User: The target is a NifU family protein from Ureaplasma: MPNKYTPDMHEQDLKKIQSVLNDLRIYVQADGGDFIFDRYENQIVYIQLSGACVGCFLTNVTYEENLKKILMQEVPNIKDVVLTQPNNANPLNPLPFKI

The starting design is a 90-residue minibinder: SNSDEDAEKDAQLIEFTQWTIEFIIANTGKKLRKKIEKIVKKYGGETLEENLAILLEIKEVLIKARAPNSHLMLVDFGIKRLKEAIAERN

Structure prediction before any mutation:
């Protein structure tokens, strides 16, 4: 009971996650990409890749590693960070047709 | 106590900073690596203030070399947190 991950801890961590991601967006945007916070569930952060050049983000494995390292430093309760591409649509929300 | 909690936070921040330095060294060419190693030797990296000085000089080297923005992201994050921690101690 005392070491349980509570709803209050989840909410505090969620706010910190969003604040950290907002601070980091300028670096990704300067490279022509972007990311969108999707959700924080079961201590896993889900982030969707987006922007004019999603491929730029994919060729930069160090961004994935660096975002994860920073987030886990700031929010130690995070178990994992998952980065997805815009083509990983929910079956109920299919991806838009390509340009 | 606050003193024990502060020491733990400082140690974790120094560890993150050292990880950042090693990551950059591993992902840069020999010329830049030598410059970064000289900077680390110059300051030692034992205190918050020393680590801040290291990252500030590394940032200059990375900007001049047009290093990837993902490296600058790590360095800027470290600088921000080191400045905040130093301000809390003063």
């Amino acid at each position: 009971m005392p070491n349980k991950y509570t709803p209050d801890m989840h909410e505090q961590d969620l706010k910190k996650i969003q604040s950290v991601l907002n601070d980091l967006r300028i670096y990704v945007q300067a490279d022509g990409g972007d990311f969108i916070f999707d959700r924080y569930e079961n201590q896993i952060v889900y982030i969707q890749l987006s922007g004019a050049c999603v491929g730029c983000f994919l060729t930069n494995v160090t961004y994935e590693e660096n975002l994860k390292k920073i987030l886990m430093q700031e929010v130690p309760n995070i178990k994992d960070v998952v980065l997805t591409q815009p083509n990983n649509a929910n079956p109920l929300n299919p991806l838009p047709f390509k340009i | 106590s606050n003193s024990d909690e502060d020491a733990e936070k400082d140690a974790q921040l120094i560890e993150f900073t050292q990880w950042t330095i090693e990551f950059i060294i591993a992902n840069t060419g020999k010329k830049l690596r030598k410059k970064i190693e000289k900077i680390v030797k110059k300051y030692g990296g034992e205190t918050l203030e020393e680590n801040l000085a290291i990252l500030l000089e590394i940032k200059e080297v990375l900007i001049k070399a047009r290093a990837p923005n993902s490296h600058l992201m790590l360095v800027d994050f470290g600088i921000k947190r080191l400045k905040e921690a130093i301000a809390e101690r003063n």

Where do they meet?

Expert: On a mostly helical patch of the target. From binder helix 4, Met73 nestles among target Leu24, Tyr27, Tyr63, Asn66, Leu67 and Ile70, with Leu74 and Phe77 also covering Ile70. Binder helix 1 lays Phe16, Trp19 and Phe23 along the target's Thr62 to Gln73 stretch. All structures and outcomes here are computed, with no experiment behind them. Each design modifies the parent, the best design so far.

User: After Trp19Asp and Leu74His, is the binder predicted to attach better?

Expert: No, less well. Asp19 gives up tryptophan's contact with target Lys69. His74 keeps leucine's partners, target Asn66 and Ile70, hydrogen-bonds to Asn66 and reaches Lys69. Losing the large ring or putting a polar group beside Ile70 could be the cost.

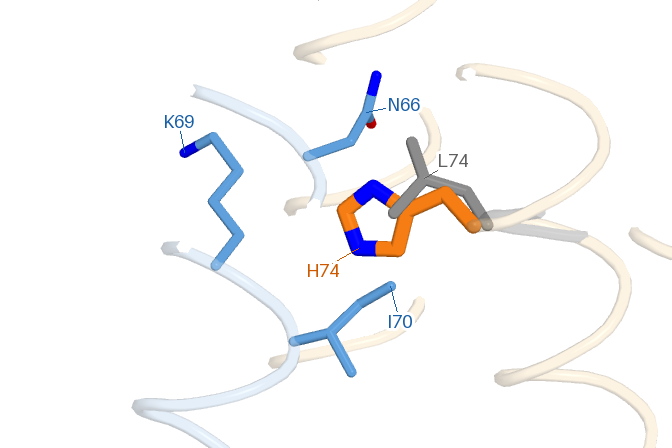
Leu74His is shown with the old side chain gray, the new one orange, and target Asn66, Lys69 and Ile70 blue. Each close-up shows one of several predicted models, with close polar atoms joined by dashes; some don't hold up in repeat predictions, and the text doesn't count them.

User: Is the predicted effect of Leu13Ile and Ser70Gln on affinity positive, negative or null?

Expert: Null, so the parent stays. Gln70 keeps serine's hydrogen bond to target Thr62 and adds backbone hydrogen bonds with Asp31 and Tyr63, while Ile13 loses a faint touch on target Gln73. The extra bonds may only repay the cost of shedding water.

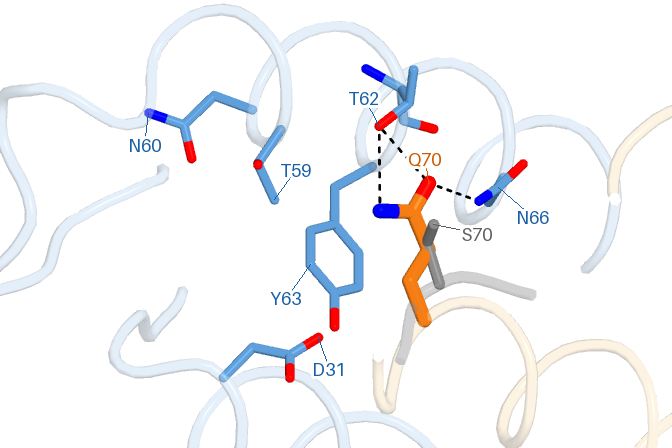
Ser70Gln is shown with target Asp31, Thr62, Tyr63 and Asn66.

User: Up, down or flat: how do Phe16Leu and Phe23Ala affect modelled binding?

Expert: Flat. Leu16 still rests against target Lys69 and Gln73 but loses Ile70, and Ala23 leaves target Thr62 and Asn66. Binder Phe77 gains target Leu24, but the contacts do not fully explain why these losses are tolerated.

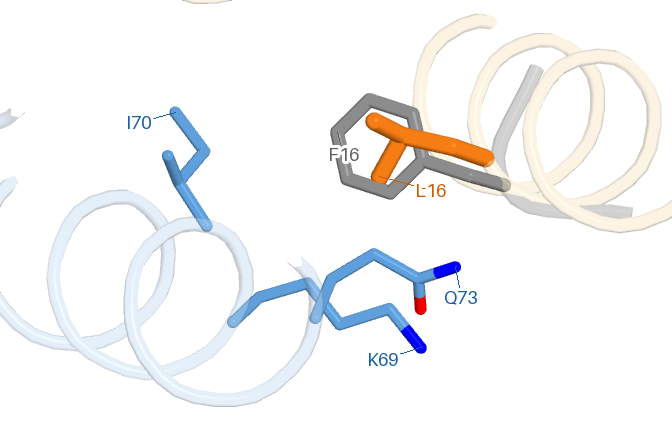
Phe16Leu is shown with target Lys69, Ile70 and Gln73.

User: With Leu13Tyr and Phe16Val, is attachment expected to improve?

Expert: No, it is expected to weaken. Tyr13 finds no lasting partner, and Val16 keeps only target Gln73. Valine is probably too short to lie against target Lys69 as phenylalanine and leucine do.

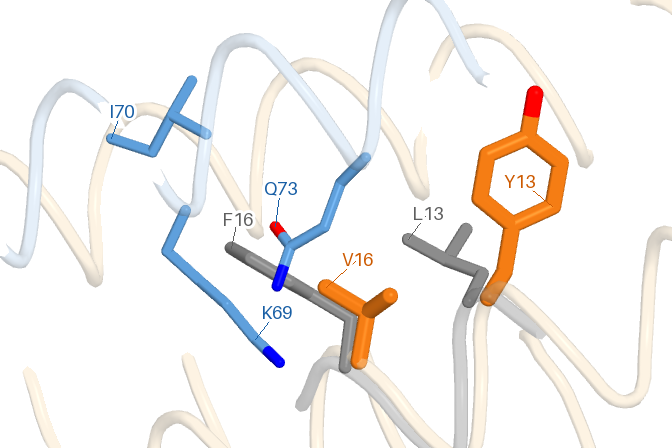
Phe16Val and Leu13Tyr are shown with target Lys69, Ile70 and Gln73.

User: What is the computed effect of Phe23Ile and Leu72Ile on affinity?

Expert: Negative. Ile23 loses target Thr62 and Asn66, while Ile72 grazes target Tyr27 just as leucine does. The Ala23 design loses the same contacts without penalty, so that loss alone does not explain the result.

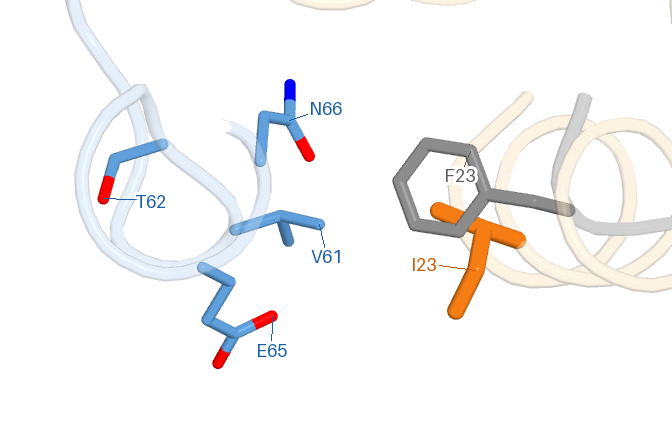
Phe23Ile is shown with target Val61, Thr62, Glu65 and Asn66.

User: Which way does predicted binding move with Phe16Trp and Arg81Lys?

Expert: Down. Trp16 hydrogen-bonds to the backbone of target Lys69 but no longer nestles against that residue or Ile70. Lys81 preserves arginine's salt bridge to target Glu74. The larger ring may fit poorly, though neither swap is isolated.

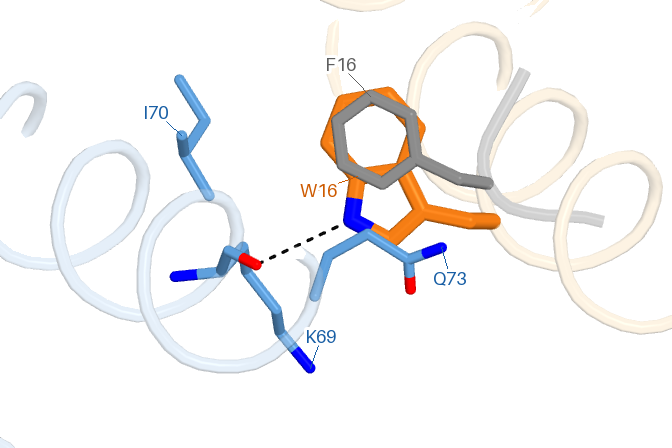
Phe16Trp is shown with target Lys69, Ile70 and Gln73.

User: Does the modelled binder attach better after Phe16His and Trp19Glu?

Expert: No, less well. His16 retains only target Gln73, and Glu19 replaces the ring contact on target Lys69 with a salt bridge. This suggests that covering the lysine's hydrocarbon stem matters more than pairing its charge.

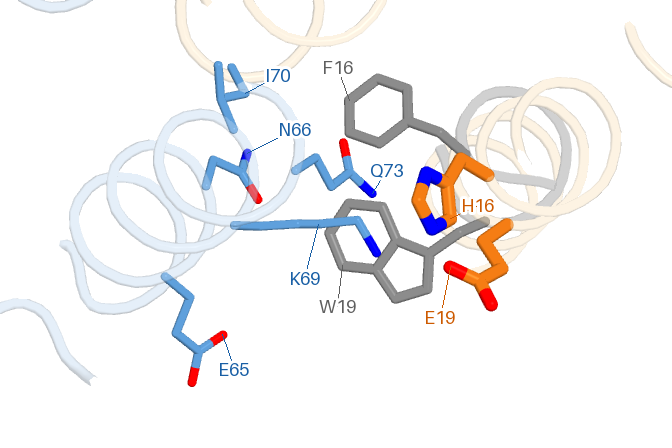
Phe16His and Trp19Glu are shown with target Lys69, Ile70 and Gln73.

User: Are Ser70Thr and Leu74Met positive, negative or null for predicted affinity?

Expert: Positive, and this design becomes the parent. Thr70 sits against target Thr62 as well as Tyr63, and its hydrogen bonds shift from Thr62 and Asn66 to Tyr63 and Asn66. Met74 keeps target Asn66 and Ile70 and extends to Lys69. An added methyl and a longer, flexible nonpolar chain plausibly fill the interface better, but their shares cannot be separated.

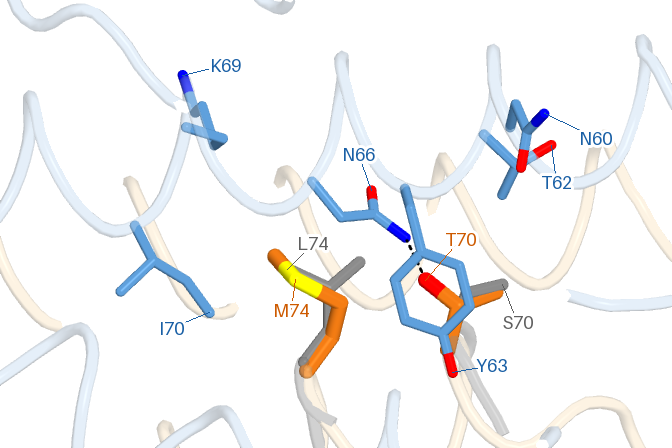
Ser70Thr and Leu74Met are shown with target Thr62, Tyr63, Asn66, Lys69 and Ile70.

User: Is computed binding up, down or flat with Phe23Leu and Asp76Tyr?

Expert: Sharply down. In the parent, Phe23 lies on target Thr62 and Asn66, and Asp76 hydrogen-bonds to target Tyr27. The variant cannot be placed reliably on the target, so crowding of Tyr27 by the new tyrosine is only a guess.

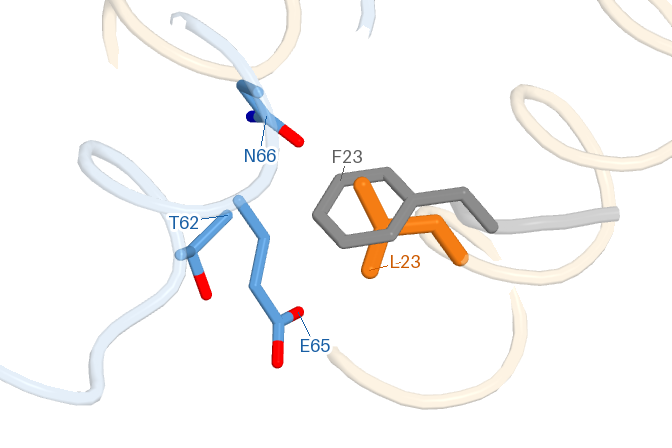
Phe23Leu is shown with target Thr62, Glu65 and Asn66.

User: Are Trp19Tyr and Thr70Met predicted to tighten attachment?

Expert: No, it is about as before. Tyr19 keeps target Lys69 and adds a hydrogen bond to Asn66, while Met70 reaches target Leu58 and Asp31 but leaves Thr62. Binder Met73 and Met74 both lose contacts, perhaps cancelling the gains.

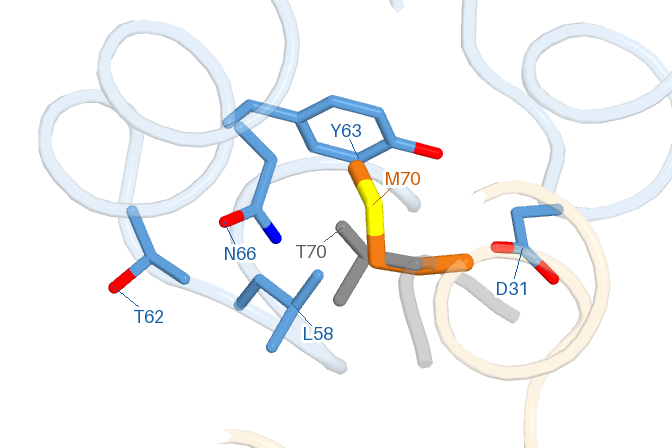
Thr70Met is shown with target Asp31, Leu58, Thr62, Tyr63 and Asn66.

User: What effect on affinity is expected from Phe16Thr and Asn69Lys?

Expert: A strongly negative one, with no trustworthy model of the complex. The swaps remove the ring covering target Lys69, Ile70 and Gln73, and the amide that hydrogen-bonds to target Asp31. Offering Asp31 an opposite charge apparently does not compensate.

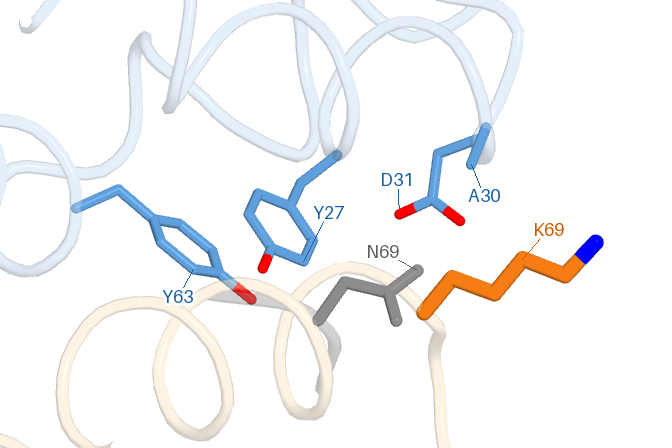
Asn69Lys is shown with target Tyr27, Ala30, Asp31 and Tyr63.

User: Where do Phe23Thr and Phe77Leu take modelled binding?

Expert: Down. Thr23 loses target Thr62 and only brushes Asn66. Leu77 still meets target Ile70 and Glu74, but binder Met74 slips off target Lys69. Replacing both rings with smaller groups probably buries less surface.

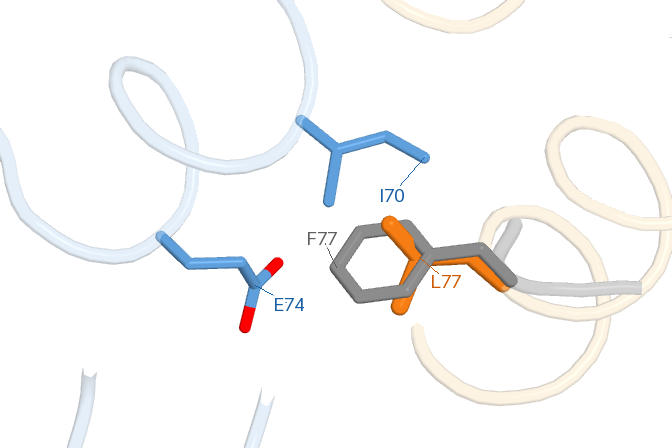
Phe77Leu is shown with target Ile70 and Glu74.

User: Is predicted attachment better after Thr17Asn and Thr70His?

Expert: No, much the same. Binder position 17 has no stable contact either way. His70 stays against target Thr62 and Tyr63 and hydrogen-bonds to Thr62 in place of Tyr63 and Asn66, seemingly an even trade.

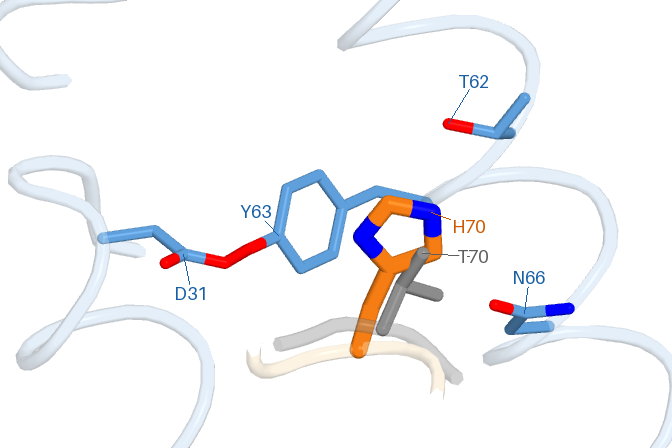
Thr70His is shown with target Asp31, Thr62, Tyr63 and Asn66.

User: Positive, negative or null: what do Gln12Glu and Phe23Trp do to computed affinity?

Expert: Null. Glu12, like glutamine, only skims target Gln73. Trp23 keeps target Thr62 and Asn66 and adds a hydrogen bond to Glu65, possibly offset by binder Thr70 losing Thr62.

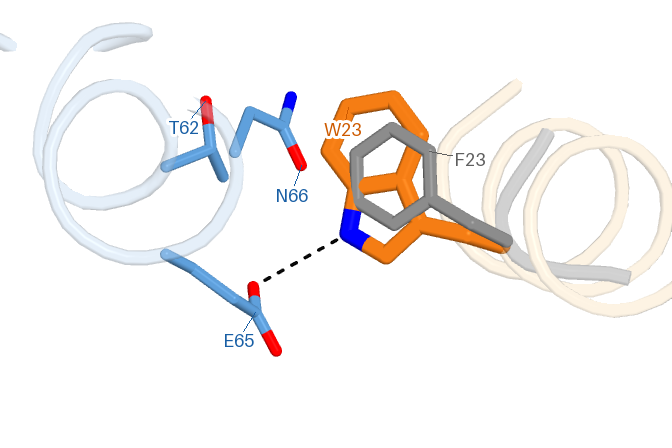
Phe23Trp is shown with target Thr62, Glu65 and Asn66.

User: How does predicted binding respond to Leu72Ile and Asp76Asn?

Expert: It goes down. Asn76 still hydrogen-bonds to target Tyr27 but no longer lies snugly against it, and binder Thr70 loses target Thr62. Aspartate may suit Tyr27 better. However, Ile72, which still only grazes Tyr27, also appears in an earlier losing design and may contribute.

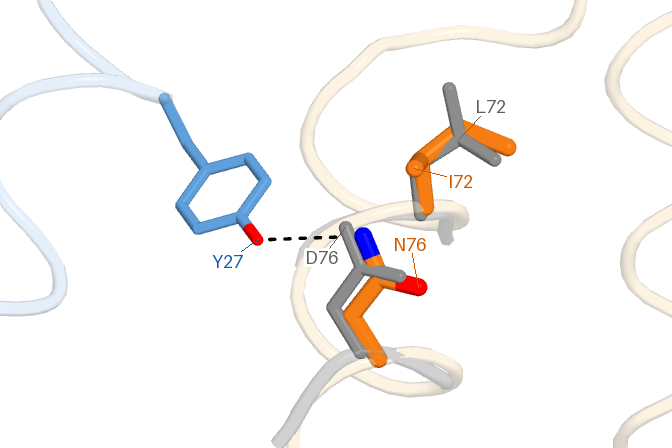
Asp76Asn and Leu72Ile are shown with target Tyr27.

User: Is the binder expected to hold better with Met74His and Asp76Tyr?

Expert: No, far less well, and no dependable bound arrangement emerges. The swaps replace the methionine over target Asn66, Lys69 and Ile70 and the aspartate at target Tyr27. His74 and Tyr76 each occur in another losing design, so either may be responsible.

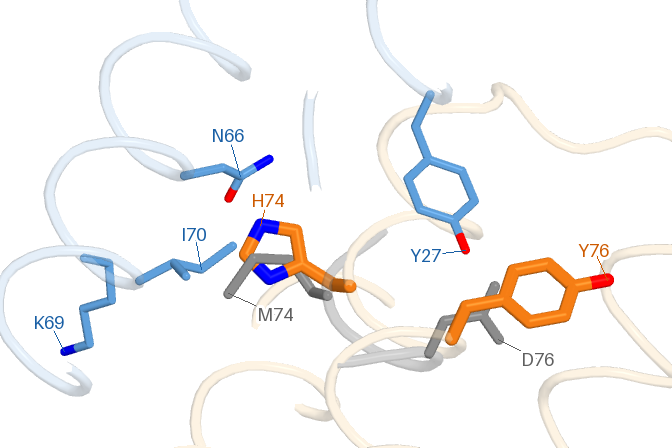
Met74His and Asp76Tyr are shown with target Tyr27, Asn66, Lys69 and Ile70.

User: What is the modelled effect of Gln12Arg and Thr70Phe on affinity?

Expert: Strongly negative. Arg12 only brushes target Gln73 and Pro76. Phe70 reaches target Val28 and Asp31 but loses threonine's hydrogen bonds to Tyr63 and Asn66, and binder Met73 and Met74 shed contacts. The Met70 design tolerates similar losses, so the cause may instead be the bulky, rigid, nonpolar ring.

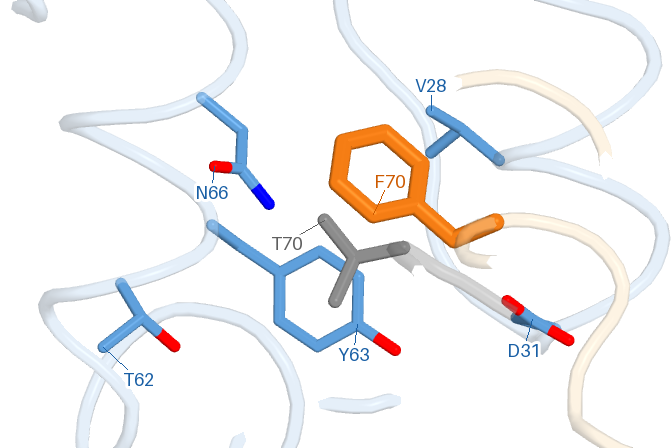
Thr70Phe is shown with target Val28, Asp31, Thr62, Tyr63 and Asn66.

User: Up, down or flat for predicted binding with Gln12Met and Asp76Glu?

Expert: Down. Met12 skims target Gln73 as glutamine does, and Glu76 keeps both the hydrogen bond and the close contact with target Tyr27. The contacts do not explain the drop, though a longer side chain may cost more to hold still.

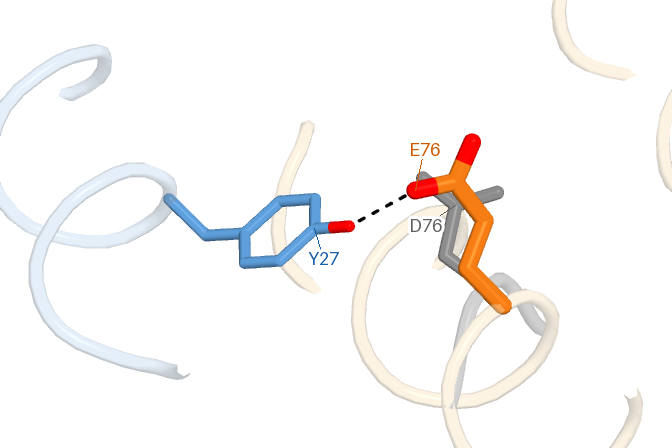
Asp76Glu is shown with target Tyr27.

User: After Gln12Arg and Phe77Tyr, is the binder predicted to attach better?

Expert: Yes, and both swaps are kept. Tyr77 preserves the ring's contacts with target Ile70 and Glu74, adds Gln73 and hydrogen-bonds to Glu74. Arg12 lightly touches target Met72 and Pro76 as well as Gln73. A hydroxyl at the polar rim of the patch seems the likelier source of the gain, but no design isolates it.

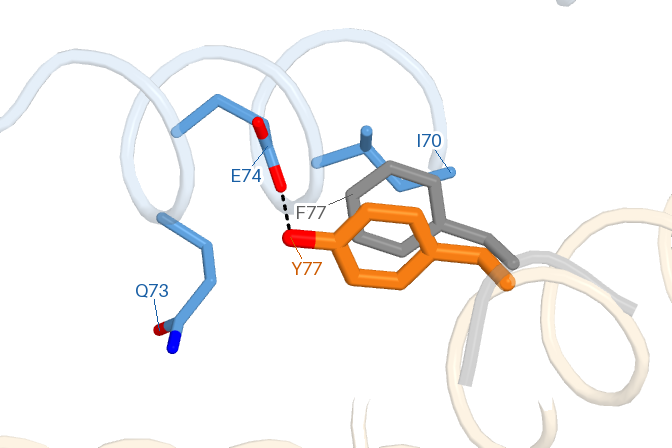
Phe77Tyr is shown with target Ile70, Gln73 and Glu74.

User: Which design is best overall?

Expert: The one carrying Gln12Arg, Ser70Thr, Leu74Met and Phe77Tyr, predicted to bind far better than the start: SNSDEDAEKDARLIEFTQWTIEFIIANTGKKLRKKIEKIVKKYGGETLEENLAILLEIKEVLIKARAPNTHLMMVDYGIKRLKEAIAERN

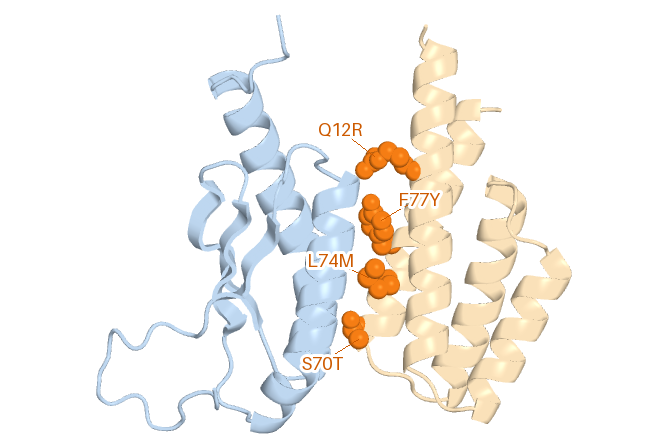
The whole final complex is shown with the target pale blue, the binder pale orange and side chains that differ from the start as orange spheres.

User: What does this target want from a binder?

Expert: The predictions favor nonpolar cover over target Ile70 and the stem of Lys69, edged with polar bonds. Binder Met73, never varied, sits at the centre, with Phe16, Trp19, Met74 and Tyr77 extending the cover. At the edges, binder Asn69 pairs with target Asp31, binder Asp76 with target Tyr27, and binder Tyr77 and Arg81 with target Glu74.

Because the swaps come in pairs, preferences at single positions are inferences. Binder position 16 suits phenylalanine or leucine, 19 an aromatic ring, 74 a flexible nonpolar chain, 76 aspartate, and 77 a ring that can hydrogen-bond. Position 70 accepts threonine, methionine or histidine, and 23 is safest aromatic, although one design tolerates alanine. The predictions argue against small or polar residues or tryptophan at 16, acids at 19, phenylalanine at 70, histidine at 74, and any tested replacement of Asp76, especially tyrosine.